# Substitutions in a minibinder against a molybdopterin synthase subunit

The target was the molybdopterin synthase sulfur carrier subunit from Chloroflexota.

Target sequence: MPTLFIPIEMRKLTNGAKSIEVAGITLRDAVSELNGLFPGIQDEIFSGTRIRPGLAAVIDGEQTVEGPRAKLKINSEVHFLKPISGGC

Starting binder: SIWTLNVYDKDGNLLETLTVEPKKYDVLPRDKEIDITVYLNKKGPLFIDIPPGEVEVIQKGNRIDAIMKDPKSKTAQRIVKLIKEVLLKAAQ

This is the structural model for those sequences.
Amino acid sequence: MPTLFIPIEMRKLTNGAKSIEVAGITLRDAVSELNGLFPGIQDEIFSGTRIRPGLAAVIDGEQTVEGPRAKLKINSEVHFLKPISGGC
Amino acid sequence: SIWTLNVYDKDGNLLETLTVEPKKYDVLPRDKEIDITVYLNKKGPLFIDIPPGEVEVIQKGNRIDAIMKDPKSKTAQRIVKLIKEVLLKAAQ
Repeated sequence: MPTLFIPIEMRKLTNGAKSIEVAGITLRDAVSELNGLFPGIQDEIFSGTRIRPGLAAVIDGEQTVEGPRAKLKINSEVHFLKPISGGC
Repeated sequence: SIWTLNVYDKDGNLLETLTVEPKKYDVLPRDKEIDITVYLNKKGPLFIDIPPGEVEVIQKGNRIDAIMKDPKSKTAQRIVKLIKEVLLKAAQ
């Protein structure tokens, strides 16, 4: 099962859980299952049909360009991270 | 391109400088003990998942400034160490 790593800011929604194993062959399906376990967390990750602005989804060490349609492997690790901005 | 990390205390004293030239990107080191993550993207932005209040991280192009509220804090030290690690791994 893919593993979703919960960013520190969102762990209040997962009761402190740092990572959750979910089913899903796409990022959208995995986040939908996560939201079923912890209602409200999907809105912290997605805005409509896209990953929320200001959030990066990194799948197996590479930031997705496909967004929620990105495919997951059975052992995929997904991290959600925020960009550091300044000076631009 | 040359990247620079400057580490400061809260009073603005420069504690450390690291200069590297990345040869690869998509580098995602983690500190599993305190569960923090840093990611260097293909296009150069640094992405983070770190607890608030210990280290302020600012990126201006290829310059990264890390301001430690308390340089003796183990959490702050580990955050800075992980930022150094992402840059050093990118330069390998």

All structures and binding effects here came from computation rather than measurement.

## 1. Arg30 to His

In the starting binder, the first baseline, loop residue Arg30 lay against target Phe5 and His79. With His there, predicted affinity decreased sharply. The mutant had no reliable bound structure, perhaps because the shorter histidine could not reach across both rings.

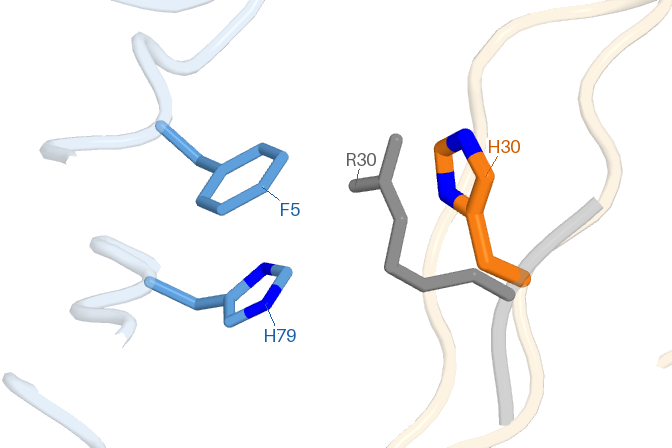
Binder Arg30 to His near target Phe5 and His79, with the old side chain gray, the new one orange and target residues blue. In every panel, a dashed line is a polar contact in that particular model; some don't hold up in repeat predictions, and the text doesn't count them.

## 2. Val57 to Leu

Val57, on binder strand 5, touched target Ile84. Substituting Leu was predicted to make binding much tighter, and this mutant became the baseline. Leu57 kept the contact and added a backbone hydrogen bond to target Ser85, while binder Ile64 joined the packing around Ile84. The longer aliphatic side chain probably filled out this hydrophobic cluster.

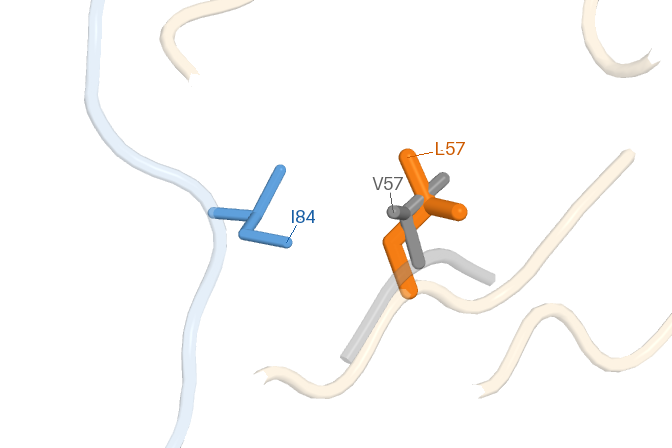
Binder Val57 to Leu beside target Ile84.

## 3. Gln59 to Phe

Binder Gln59, also on strand 5, contacted target Ile84 and paired its backbone with Ser85 and Gly87. The Phe mutant lost much of its predicted affinity and could not be placed with confidence. A rigid ring may have crowded the target's C-terminal tail.

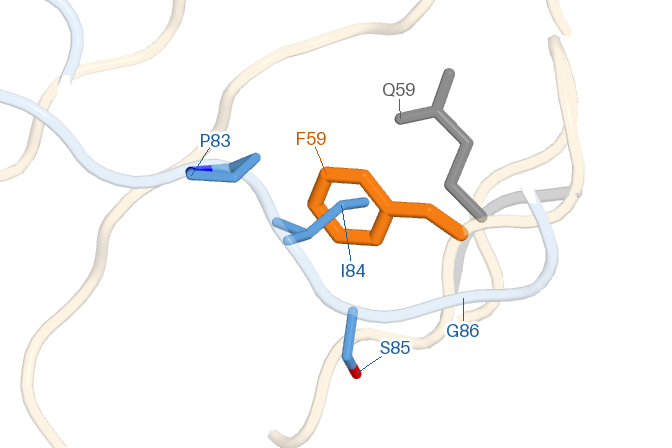
Binder Gln59 to Phe, overlaid on the earlier pose, with target Pro83 through Gly86.

## 4. Asp26 to Tyr and Pro45 to Met

Binder loop residue Asp26 sat against the like-charged target Glu62, and Pro45 on strand 4 touched target Pro83. Compared with the baseline, the two substitutions produced looser modelled binding.

Tyr26 only grazed target Gly61 and Glu62, and Met45 made no lasting contact. Binder Pro51 picked up target Ile8, but the Leu57 bond to target Ser85 and the Ile64 contact with target Ile84 disappeared. These losses may have outweighed any relief of charge repulsion.

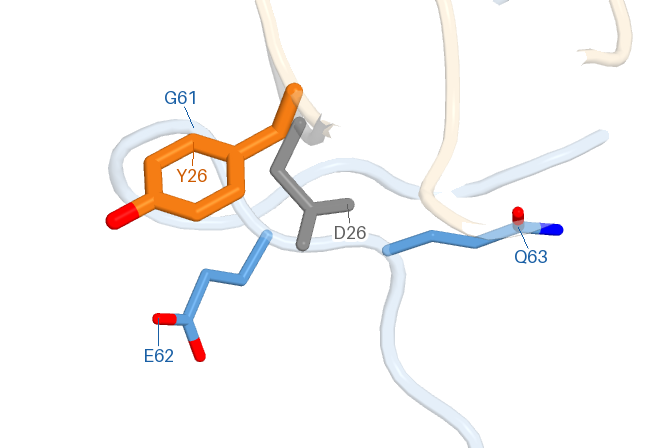
Binder Asp26 to Tyr near target Gly61, Glu62 and Gln63.

## 5. Phe47 to Glu

Phe47, on binder strand 4, covered target Ala56, Leu81, Lys82 and Pro83. Glu appeared highly detrimental to predicted binding. No dependable complex emerged, probably because a carboxylate was costly to bury on this largely nonpolar patch and could not replace the ring's packing.

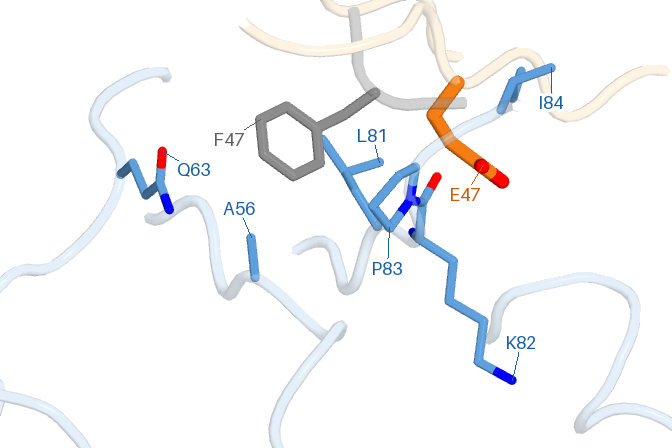
Binder Phe47 to Glu with target Ala56, Gln63 and Leu81 through Ile84.

## 6. Leu46 to Phe

Binder Leu46, on strand 4, met target Ile84 through both packing and a backbone hydrogen bond. Incorporating Phe reduced computed affinity. Both interactions survived, but binder Pro45 left target Pro83 and Leu57 lost its bond to target Ser85, suggesting that the larger ring disturbed its neighbours.

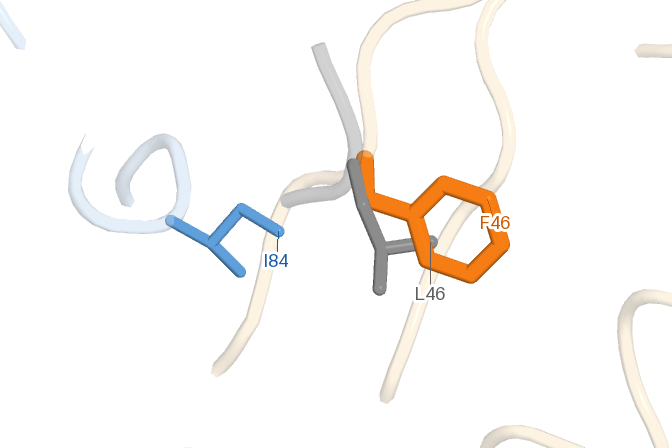
Binder Leu46 to Phe beside target Ile84.

## 7. Phe47 to Met and Asp49 to Ile

On binder strand 4, Phe47 occupied the patch around target Leu81, while Asp49 touched target Pro7 and Ile8 and hydrogen-bonded to the Ile8 backbone. With both replaced, predicted affinity fell far below the baseline, and the binding geometry became uncertain. Met lacked the flat ring and Ile the hydrogen-bonding side chain, so either could have been responsible.

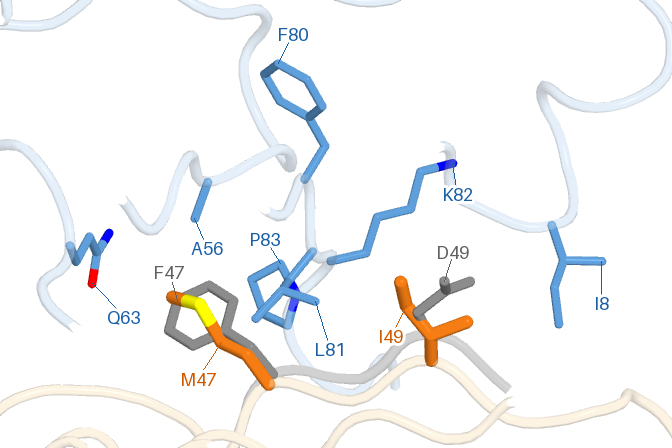
Binder Phe47 to Met and Asp49 to Ile, with target residues including Ile8, Ala56 and Leu81.

## 8. Ile50 to Lys

Ile50, in a binder loop, only brushed target Ile8. Substituting Lys was predicted to make binding much weaker. Yet Lys50 rested against Ile8 and binder Thr37 gained contact with target His79, so the contacts did not explain the result. Ile50 may have supported the binder's own fold.

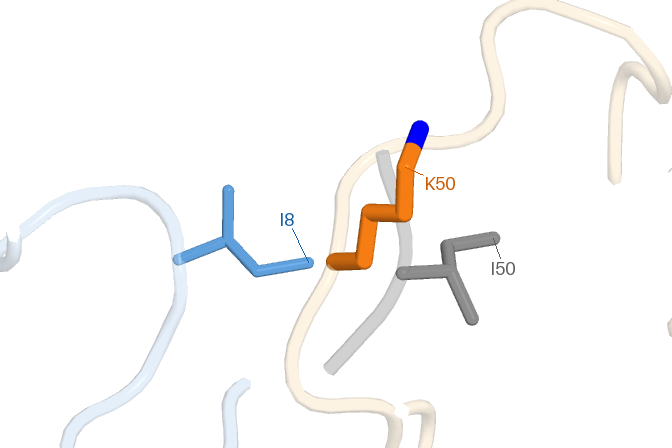
Binder Ile50 to Lys near target Ile8.

## 9. Leu28 to Tyr and Asp35 to Tyr

Both binder positions lay in loop regions, with Leu28 against target Val58 and His79, and Asp35 in a salt bridge with target Arg11. The double mutant lost a great deal of predicted affinity and had no convincing bound arrangement. Crowding at position 28 and loss of charge at 35 were both plausible causes.

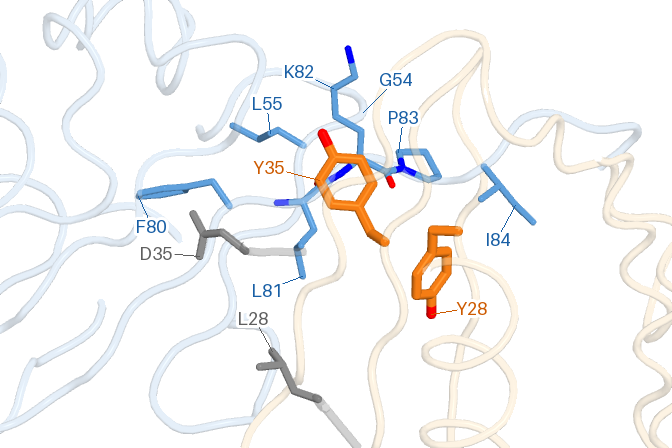
Binder Leu28 to Tyr and Asp35 to Tyr, overlaid on the earlier pose, with target Gly54, Leu55 and Phe80 through Ile84.

## 10. Trp3 to Tyr and Pro45 to Gly

Trp3, on binder strand 1, had no persistent target contact, whereas Pro45 on strand 4 touched target Pro83. Together the substitutions produced tighter predicted binding, and both joined Leu57 in the new baseline.

Neither new residue held a target contact. However, binder Lys42 formed a salt bridge with target Glu62, Pro51 met target Ile8, and the Leu57 bond to target Ser85 became backbone to backbone, although Ile64 left target Ile84. Glycine's flexibility may have let the neighbouring loop and strand settle, but neither substitution was tested alone.

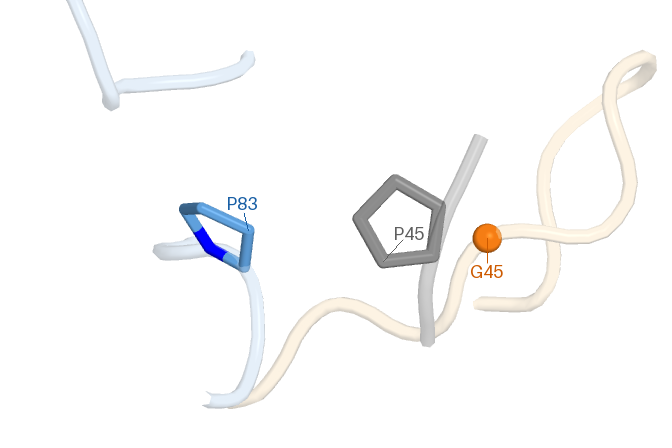
Binder Pro45 to Gly near target Pro83.

## 11. Asp49 to Glu and Leu57 to Ala

Binder Asp49 engaged target Pro7 and Ile8, while Leu57 engaged target Ile84 and Ser85. The paired substitutions appeared severely detrimental to computed binding, leaving no trustworthy pose. Ala probably left Ile84 poorly covered, consistent with the preference for Leu over Val, though Glu may also have been too long for the Ile8 hydrogen bond.

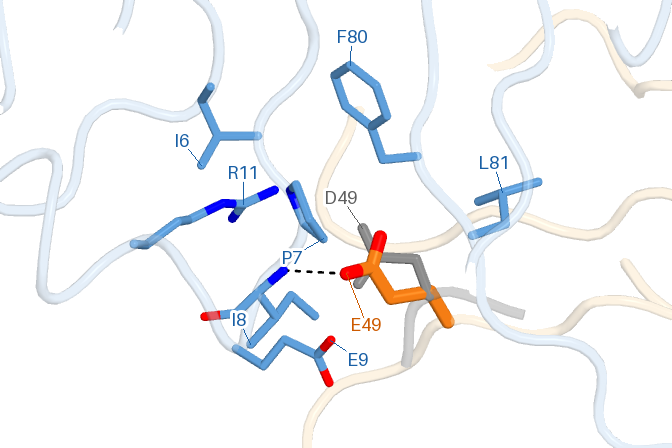
Binder Asp49 to Glu, with target residues including Pro7, Ile8, Glu9 and Arg11.

## 12. Lys32 to Pro and Ile58 to Phe

Binder loop residue Lys32 made no regular target contact, and Ile58 on strand 5 skimmed target Ile84, Ser85 and Gly87. Incorporating both substitutions left predicted affinity about the same, and neither was kept. Phe58 lay against target Ser85 and Gly86, which probably offered a ring little hydrophobic surface.

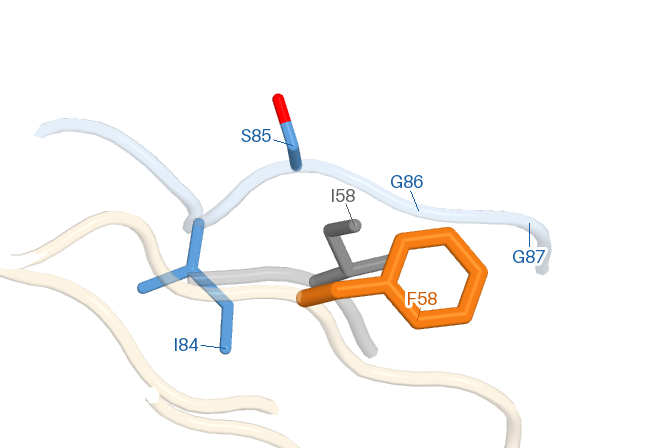
Binder Ile58 to Phe with target Ile84 through Gly87.

## 13. Ile58 to Phe

Binder Ile58, at the fringe of the target's tail, was next replaced alone. Computed affinity roughly matched the baseline, which was retained. Phe58 again contacted target Ser85 and Gly86, and the similar result suggested that Lys32 to Pro had not been masking a benefit.

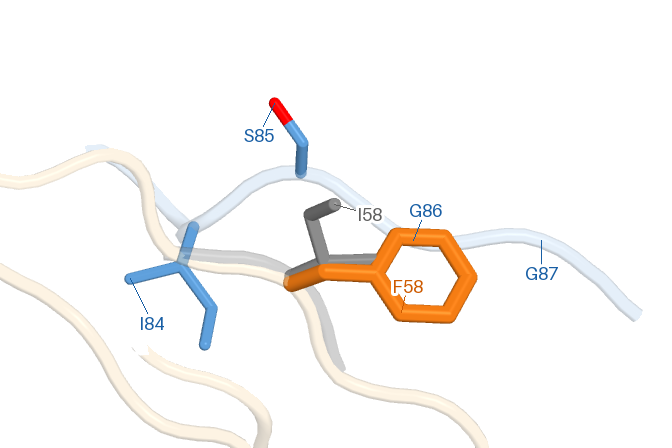
Binder Ile58 to Phe beside target Ile84, Ser85, Gly86 and Gly87.

## 14. Pro22 to Val and Ile58 to Phe

The same strand 5 substitution was combined with one at binder Pro22, a loop residue without a stable target contact. The pair was predicted to make little difference to binding and was not carried forward. Val22 stayed clear of the target, Phe58 touched target Ser85, and binder Gln59 gained a backbone bond to target Gly87. Extra contacts at this glycine-rich tip again seemed to count for little.

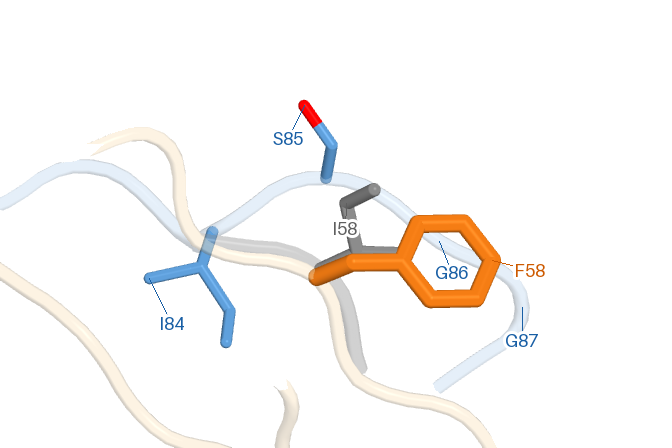
Binder Ile58 to Phe alongside the target segment from Ile84 to Gly87.

## 15. Pro51 to Asp

Pro51, in the binder loop after strand 4, rested on target Ile8. The Asp mutant lost predicted affinity. Asp51 held no contact, binder Asp49 lost its packing and hydrogen bond with Ile8, and the salt bridge from binder Asp35 moved from target Arg11 to Lys18. Proline had probably supplied both a nonpolar surface and the stiffness that positioned Asp49.

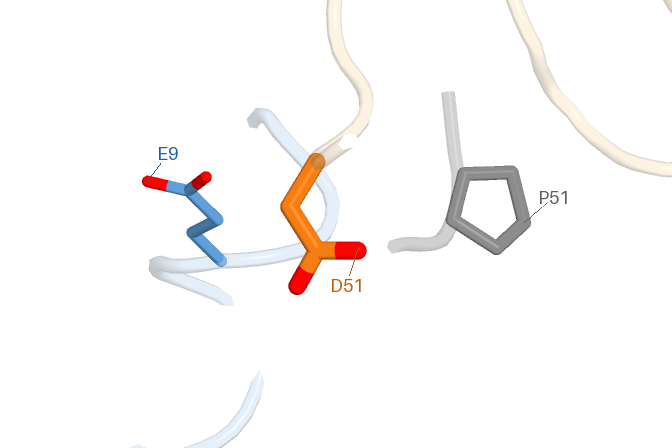
Binder Pro51 to Asp near target Glu9, with the old binder overlaid on the new pose.

## 16. Leu46 to Phe and Asp49 to Gly

On binder strand 4, Leu46 paired with target Ile84, and Asp49 met target Pro7 and Ile8. Replacing both produced looser modelled binding than the baseline. Phe46 preserved the Ile84 interactions, but Gly49 lost the Pro7 and Ile8 contacts and merely grazed target Leu81. Both substitutions may have contributed, since Phe46 alone had been unfavorable on an earlier baseline.

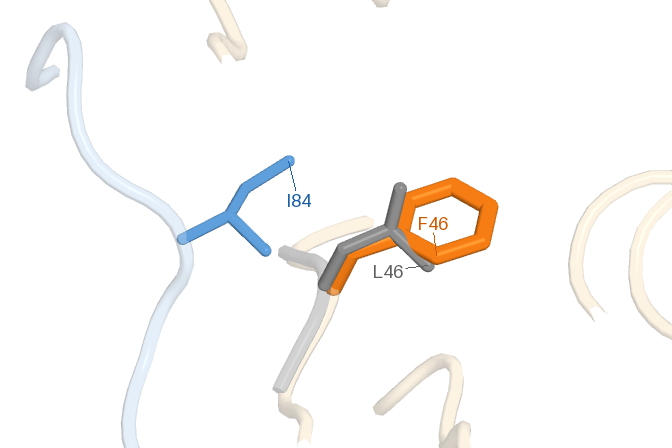
Binder Leu46 to Phe next to target Ile84.

## The final design and what the predictions favored

The best design was mutant 10, which carried Trp3 to Tyr, Pro45 to Gly and Val57 to Leu. It had a confidently modelled interface and was predicted to bind far better than the starting binder.

Final binder: SIYTLNVYDKDGNLLETLTVEPKKYDVLPRDKEIDITVYLNKKGGLFIDIPPGEVELIQKGNRIDAIMKDPKSKTAQRIVKLIKEVLLKAAQ

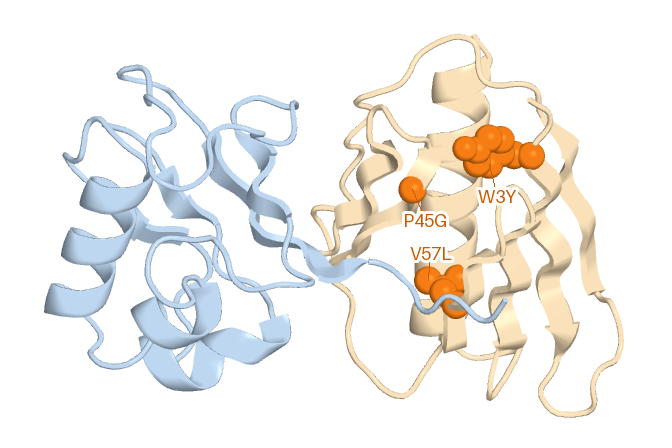
The final complex, with the target pale blue, the binder pale orange and side chains that differ from the start as orange spheres.

The predictions favored a binder whose strands paired with the target's C-terminal segment, through backbone bonds from Ile48, Leu46, Leu57 and Gln59 to target Lys82, Ile84 and Ser85. Target Ile84 was best served by mostly aliphatic neighbours, with Leu preferred over Val at binder position 57 and over Phe at 46. The patch around target Leu81 suited aromatic residues, supplied by binder Phe47 and the unvaried Tyr39.

Around this core, the models favored keeping binder Asp49 and Pro51 at target Ile8, a hydrophobic Ile50 between them, and the long Arg30 against target Phe5 and His79. The best design also had aliphatic Leu28 on target Val58 and complementary charges, with Asp35 facing target Arg11 and Lys42 facing target Glu62, though none of these was tested singly.

The substitutions to avoid, by these predictions, were Phe at binder positions 46 and 59, a shorter side chain at 30, and charged residues at 47, 50 and 51. Adding a ring at position 58 against the target's tail brought no expected gain in affinity.